# Swapping side chains in a minibinder against a DUF5615 protein

The target is a DUF5615 domain-containing protein, or possibly one domain of it. Its binding site combines an exposed strand, a neighbouring helix and the loops beside them.

Target sequence: MRFLADENFPGAAVAALSAAGCDVVWIGTAAPGTSDFEVLARAARERRVLLTFDKDFGELAKASALPATSGVVLLRLPMPTPENIGLLAQLILGRDDWAGHFSVIEPGRVRMRPL

Starting minibinder, 79 residues long: NKSDKEIEANIIPVRFKGGLPIVVYIEDDDGKLPTLEEIIKAVREKARNDKRVKAFFASDEDREEKLEEVIEELREAFQ

Predicted complex (target, then binder):
């Protein structure tokens, strides 16, 4: 699976996803200070699923015409503590159908809408 | 008319003895919480069919033993 993690996504979770064999680009190391618009353009161009905790960025992405080869996972969860990083990674690894959806993860639930 | 209904699912975190955390998704059936039997079925399926989960276990025998331990813990947690 191919992901793009926004600048504020936890770097430890990026590392866990990468160790599990995912192709993850993290804006925090690859392109710090990149605008939300440019991050979305990159997700679309590189066919990556955007990972974000930022509700406002998630709404911008929802309003965008993202191709079905990319996607969005909006995490409506508290920012994880170090002991919860593994669980966050497993939430993402628990499905392989994130591409083509705008998905919202909430405590105990996920909602996925086709792009 | 696309068949583009929103997918809704419950998130069930499960921890195998030895520290392997997995997450099981159980699709929502009209807002109903999953039953114990639905959870057990989904955990068995995940443990037997998911490549990453299968790779955690040394053998099919080891997997089935650890799976039965998790299932017993689930039954004890449900009254």
């Amino acid at each position: 699976m191919r992901f793009l993690a926004d600048e504020n996504f936890p770097g430890a979770a990026v590392a866990a996803l990468s160790a599990a064999g995912c192709d993850v680009v993290w804006i925090g190391t690859a392109a710090p200070g990149t605008s939300d618009f440019e991050v979305l353009a990159r997700a679309a161009r590189e066919r990556r699923v955007l990972l974000t905790f930022d509700k406002d960025f998630g709404e911008l992405a929802k309003a965008s015409a993202l191709p079905a080869t990319s996607g969005v996972v909006l995490l409506r969860l508290p920012m994880p503590t170090p002991e919860n990083i593994g669980l966050l990674a497993q939430l993402i690894l628990g499905r392989d159908d994130w591409a083509g959806h705008f998905s919202v993860i909430e405590p105990g639930r996920v909602r996925m809408r086709p792009l | 008319n696309k068949s583009d209904k929103e997918i809704e699912a419950n998130i069930i975190p499960v921890r195998f003895k030895g520290g392997l955390p997995i997450v099981v998704y159980i699709e929502d059936d009209d807002g109903k919480l999953p039953t114990l039997e639905e959870i057990i079925k989904a955990v068995r399926e995940k443990a037997r069919n998911d490549k990453r989960v299968k790779a955690f276990f040394a053998s099919d025998e080891d997997r089935e033993e650890k799976l039965e331990e998790v299932i017993e813990e689930l039954r004890e947690a449900f009254q």

All structures and binding outcomes here are computed predictions, not measurements.

The binder's first strand pairs with the target's, with Ile7, Ala9 and Ile11 making backbone hydrogen bonds to target Met112, Val110 and Gly108. Its second strand sets Val23 and Tyr25 against the helix, while its Glu6, Glu8 and Asp28 form salt bridges with target arginines. Each trial swaps binder residues in the best design so far and is compared with that design. Swaps carry forward only when predicted binding improves.

Trial 1. Glu6Gln/Tyr25Phe alters a glutamate paired with target Arg111 and a tyrosine that hydrogen-bonds to the backbone of target Leu91. In this variant, the bond with the target is predicted to be about as strong as in the starting design. Gln6 rests against target Arg113, and Phe25 loses the hydrogen bond but still lies on target Gly94, Arg95, Trp98 and Val110. The ring probably matters more than its hydroxyl.

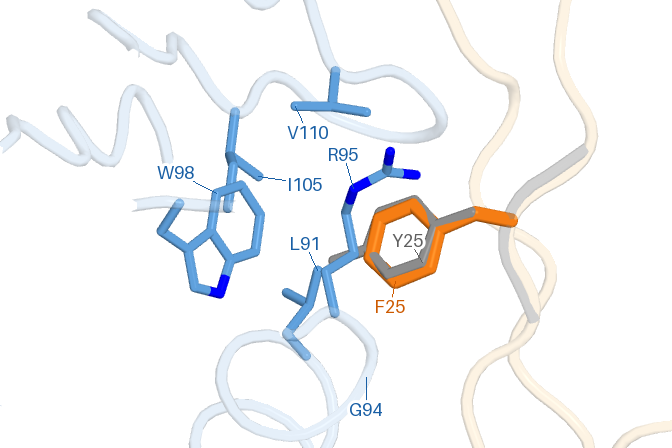
Tyr25Phe near target Leu91, Gly94, Arg95, Trp98 and Val110, with the old side chain gray, the new one orange and target residues blue. Dashes in these pictures mark polar contacts in a single prediction; only those that persist from model to model count as bonds in the text.

Trial 2. Lys5Trp/Ile7Ser replaces a loop lysine that grazes target Met112 and Pro114 and an isoleucine that leans on Met112. Given these swaps, the model would expect essentially unaltered binding. Trp5 spreads over target Phe102, Val104 and Arg111 through Arg113, while Ser7 keeps only its backbone bond and binder Asp28 loses its salt bridge. Gains and losses may cancel.

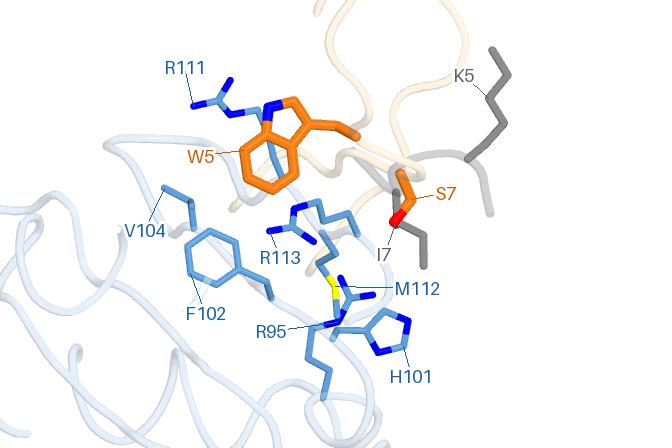
Lys5Trp and Ile7Ser with target Phe102, Val104, Arg111, Met112 and Arg113.

Trial 3. Asp4Phe/Val23Ile changes a loop residue with no lasting target contact and a valine seated on target Gln90 and Leu91. This form of the binder is predicted to grip about as tightly as before. Phe4 reaches target Ala68, Gly100 and Pro114, and Ile23 adds target Leu87. Extra hydrophobic contact does not necessarily bring a benefit.

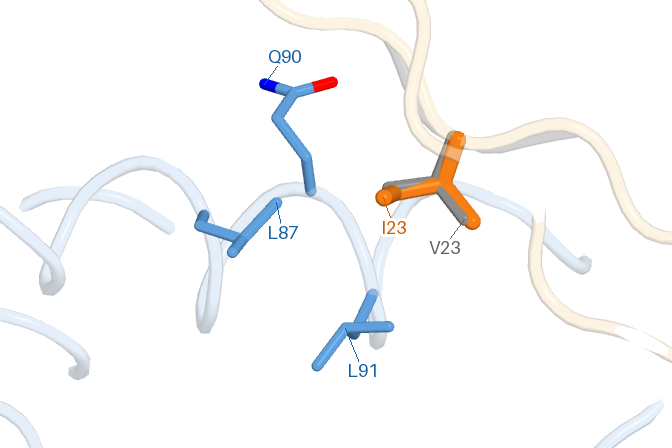
Val23Ile beside target Leu87, Gln90 and Leu91.

Trial 4. Lys5Gly/Arg52Asn removes two positive loop residues, the lysine skimming target Met112 and Pro114 and the arginine skimming target Ala20 and Leu93. In this variant, the modelled bond is stronger, and both swaps carry forward. The new residues remain peripheral, though binder Pro21 now meets target Leu87. Less positive charge may suit this arginine-rich site, but neither swap can be credited alone.

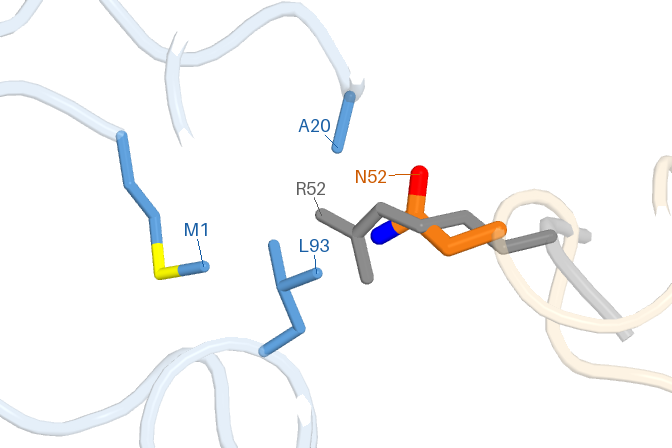
Arg52Asn near target Ala20 and Leu93.

Trial 5. Gly5Lys/Glu6Gly/Ala9His restores the lysine at the interface's edge, removes a glutamate now resting on target Arg113, and enlarges the alanine paired with target Val110. Given these swaps, the model would expect diminished binding. His9 keeps the backbone bond and presses on target Arg95 and Val110, but Gly6 makes little contact and the side chain of binder Ile7 leaves target Met112. Crowding at position 9 or the added net positive charge could be responsible.

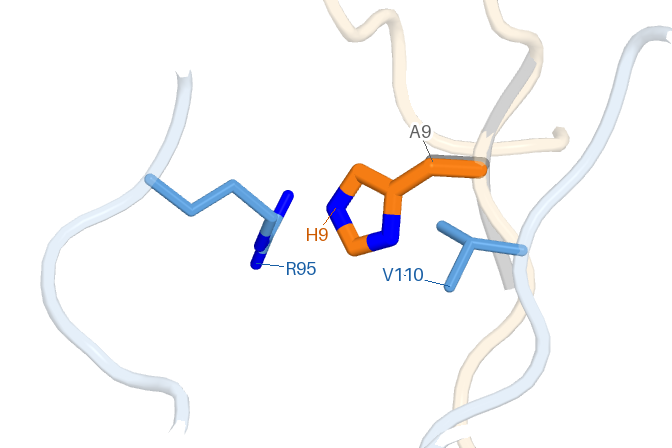
Ala9His beside target Arg95 and Val110.

Trial 6. Val23Thr/Tyr25Phe/Lys46Arg changes both second-strand residues that meet target Leu91, plus a helix lysine that brushes target Gly94. This form is predicted to grip less tightly. Thr23 keeps target Leu91 but loses Gln90, to which binder Arg46 now hydrogen-bonds. Since Phe25 is tolerated in trial 1, a polar threonine on a hydrophobic patch is a plausible cause, although Arg46 may contribute.

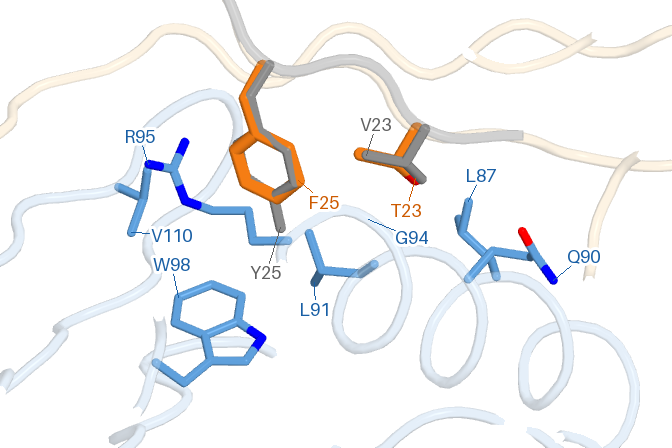
Val23Thr and Tyr25Phe with target Gln90, Leu91, Gly94, Arg95 and Val110.

Trial 7. Ile7Pro/Asn10Ile/Pro13Ile reworks the first strand, where Ile7 holds target Met112, Asn10 grazes target Gly108 and Arg109, and Pro13 just reaches target Leu87. In this variant, the computed bond is far weaker than in the best design so far. Ile13 settles on Leu87, while Pro7 retains a backbone bond to Met112 without the side-chain packing, and binder Asp28 loses its salt bridge. Proline lacks an amide hydrogen and fits strands poorly, making it the likeliest cause.

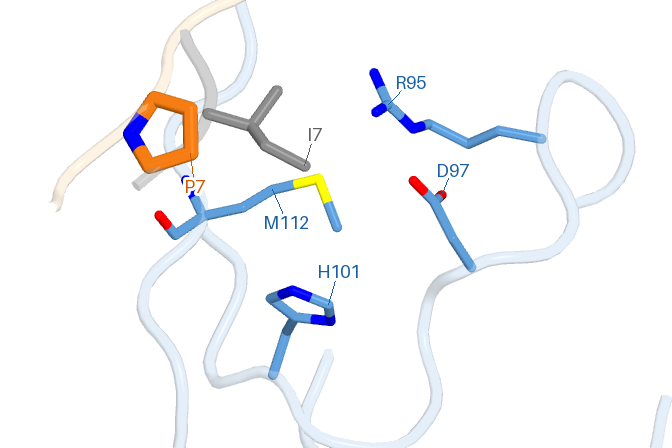
Ile7Pro near target Arg95, His101 and Met112.

Trial 8. Ser3His/Glu6Asp/Leu20Lys changes a serine with no steady partner on the target, the glutamate on target Arg113 and a leucine that skims target Gly86. Given these swaps, the model would expect improved binding, so all three are kept. None of the new side chains makes a firm contact. Elsewhere, binder Arg15 gains a hydrogen bond to target Asn84 and binder Tyr25 regains target Trp98, so the benefit may be indirect.

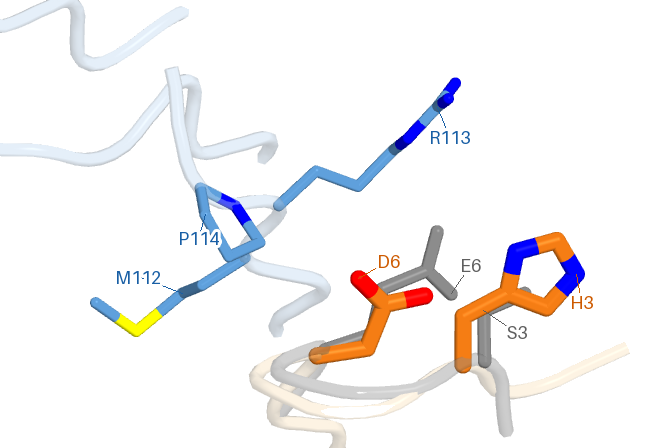
Ser3His and Glu6Asp with target Met112, Arg113 and Pro114.

Trial 9. Asn10His/Ala47Val replaces an asparagine lightly touching target Gly108 and Arg109 and a helix alanine outside the interface. This form is expected to grip about as tightly as the best design so far. Both new residues mirror the old ones in their slight or absent contact, which fits the outcome, although binder Ile11 loses its packing against target Val110.

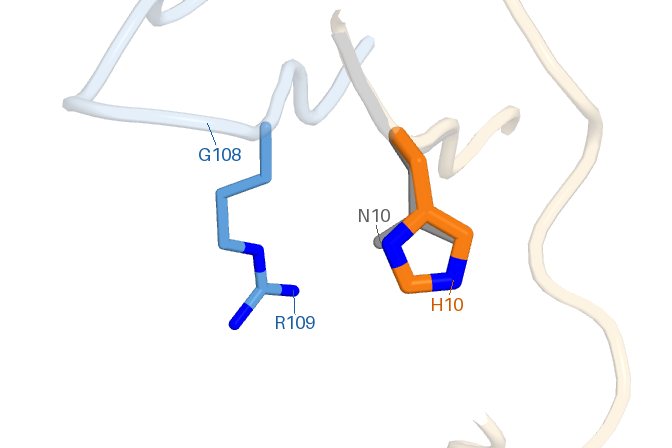
Asn10His beside target Gly108 and Arg109.

Trial 10. Asn10His/Phe56Tyr/Lys66Gln joins the same strand swap to changes at a loop phenylalanine brushing target Gln90 and a helix lysine clear of the target. In this variant, the predicted bond is stronger, and all three swaps carry forward. His10 and Tyr56 touch the target only lightly, Gln66 stays clear, and binder Tyr25 loses target Trp98. These contacts do not explain the gain, though trial 9 suggests His10 alone is not its source.

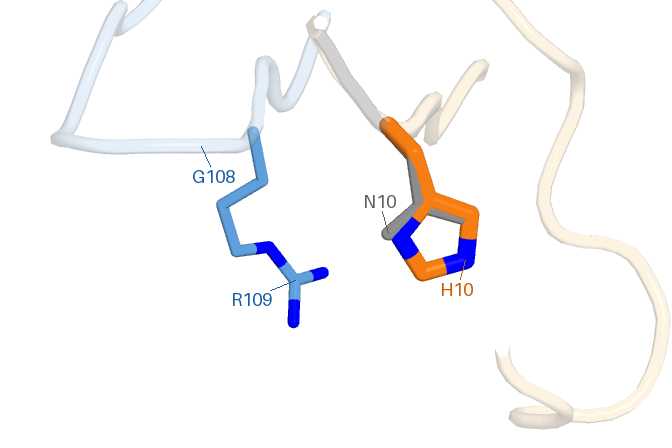
Asn10His with target Gly108 and Arg109.

Trial 11. Ala9Ile/Arg15His/Val23Tyr alters the alanine paired with target Val110, the arginine bonded to target Asn84 and the valine on target Gln90 and Leu91. Given these swaps, the model would expect greatly diminished binding. It cannot place the binder reliably, so new contacts are unknown. Larger side chains at positions 9 and 23 may keep the strands from seating.

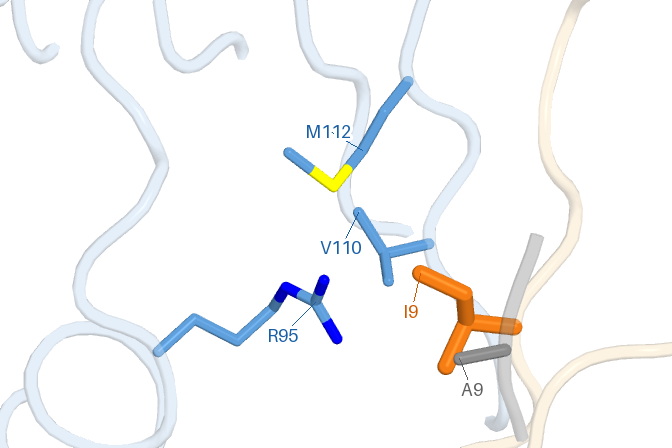
Ala9Ile near target Arg95, Val110 and Met112.

Trial 12. Arg15Glu/Glu76Lys reverses the charges of the arginine bonded to target Asn84 and a helix glutamate outside the interface. This form is modelled as gripping about as tightly as before. Neither new residue holds a target contact, suggesting that the hydrogen bond to Asn84 is dispensable.

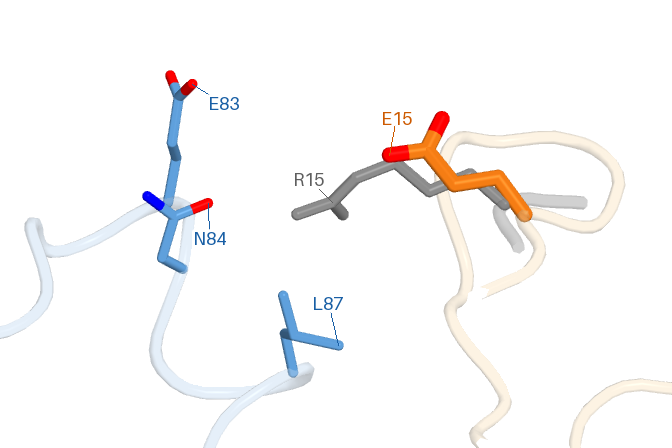
Arg15Glu near target Glu83, Asn84 and Leu87.

Trial 13. Gly5Thr/Ile11Gln/Pro21Trp changes the peripheral glycine, an isoleucine nestled among target Leu91, Gly108, Arg109 and Val110, and a proline lying on target Gly86 and Leu87. In this variant, the computed bond is weaker. Gln11 keeps its backbone bond but loses Val110, Trp21 lies on target Leu87 and Gln90, and binder Lys46 and Tyr56 gain hydrogen bonds as Arg15 loses its own. Burying a polar amide among hydrophobic groups may be costly, as may the tryptophan's bulk.

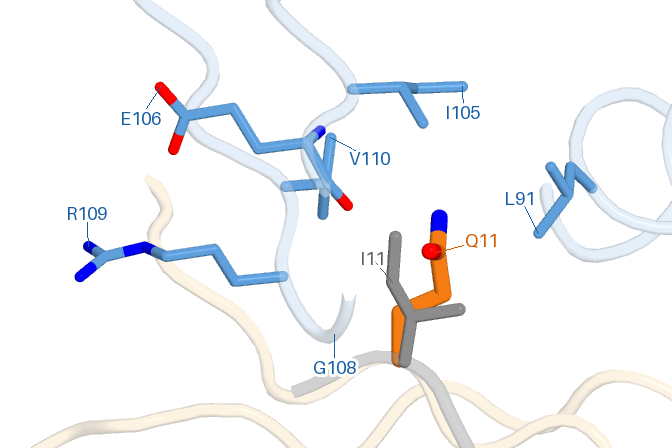
Ile11Gln among target Leu91, Gly108, Arg109 and Val110.

Trial 14. Ile7Met/Val23Arg/Val53Ile replaces the isoleucine on target Met112, the valine on target Gln90 and Leu91, and a loop valine at the fringe of Gln90. This form is predicted to grip far less tightly, and no dependable bound arrangement emerges. A long, charged arginine plausibly clashes with the patch around Leu91, but its effect is not isolated.

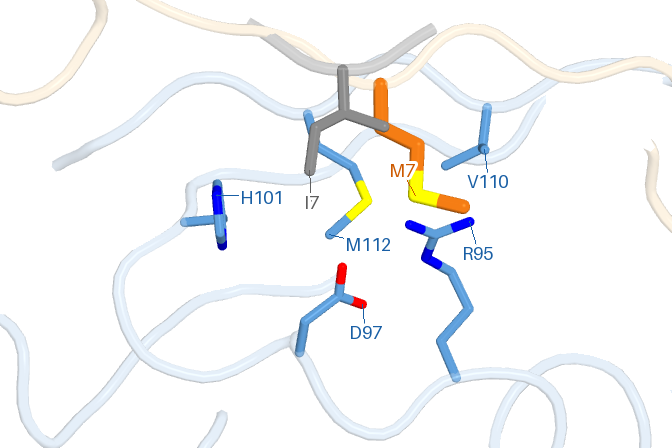
Ile7Met, laid onto the earlier design's pose, near target His101, Val110 and Met112.

Trial 15. Ile7Ser/Ile11Val/Tyr25Leu shrinks three side chains that between them cover target Met112, Val110, Leu91, Gly94 and Arg95. Given these swaps, the model would expect sharply diminished binding. Val11 keeps the isoleucine's partners, but Ser7 holds only its backbone bond, and Leu25 loses both Val110 and the hydrogen bond to Leu91. Losing the ring probably hurts, and Ser7 may cost more without the Trp5 that accompanies it in trial 2.

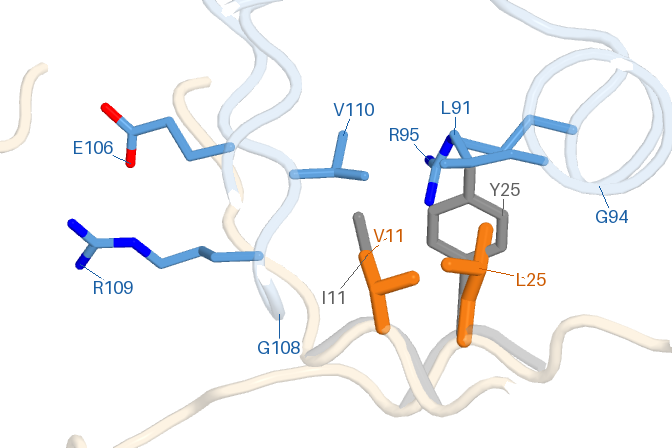
Ile11Val and Tyr25Leu with target Leu91, Gly94, Arg95, Gly108 and Val110.

Trial 16. Arg15Glu/Ala55Pro changes the partner of target Asn84 again, along with a loop alanine that has no regular target contact. This form is expected to grip about as tightly as the best design so far. Neither Glu15 nor Pro55 engages the target, supporting the view that the arginine adds little.

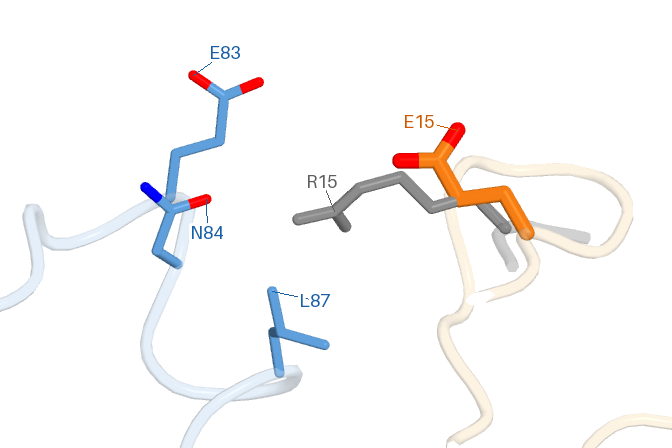
Arg15Glu with target Glu83, Asn84 and Leu87.

Trial 17. Asp4Glu/Arg15Trp/Glu27Val alters an aspartate grazing target Pro114, the arginine bonded to target Asn84 and a strand glutamate without a stable target contact. In this variant, the predicted bond is about as strong as before. Glu4 still grazes Pro114, Trp15 only brushes target Leu87, and Val27 stays unengaged. These positions seem too peripheral to matter much.

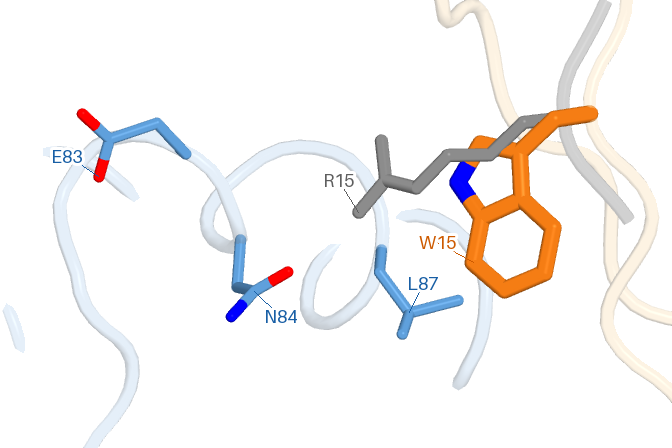
Arg15Trp near target Glu83, Asn84 and Leu87.

The best design overall comes from trial 10 and is predicted to bind far better than the start. It carries Ser3His/Lys5Gly/Glu6Asp/Asn10His/Leu20Lys/Arg52Asn/Phe56Tyr/Lys66Gln.

Final sequence: NKHDGDIEAHIIPVRFKGGKPIVVYIEDDDGKLPTLEEIIKAVREKARNDKNVKAYFASDEDREEQLEEVIEELREAFQ

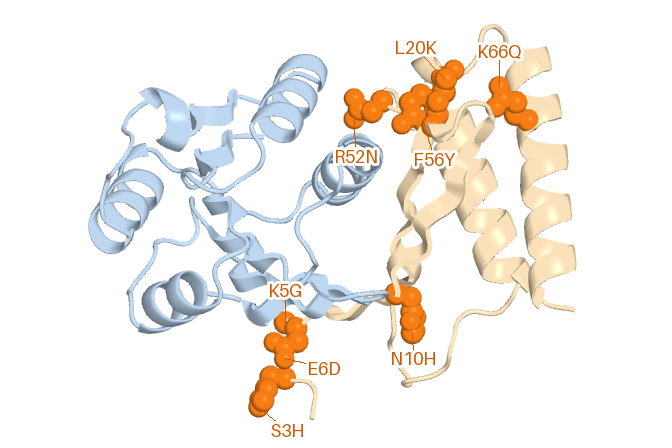
The final complex, with the target pale blue, the binder pale orange and side chains that differ from the start as orange spheres.

The predictions favor a binder that pairs its backbone at positions 7, 9 and 11 with target Met112, Val110 and Gly108. The preferred side chains are isoleucine at 7 and 11 and a small alanine at 9, while binder Glu8, never varied, supplies a salt bridge to target Arg109. Facing the target helix, they favor a compact hydrophobic valine or isoleucine at binder position 23 and an aromatic ring at 25, with Pro21 alongside. Position 15 accepts quite different side chains, and the predicted gains all come from grouped swaps at or beyond the rim of the interface.

Because swaps come in groups, the things to avoid are inferences. The predictions disfavor designs with proline at binder position 7, bulk at 9, a polar side chain at 11, a polar, charged or much larger one at 23, or no ring at 25.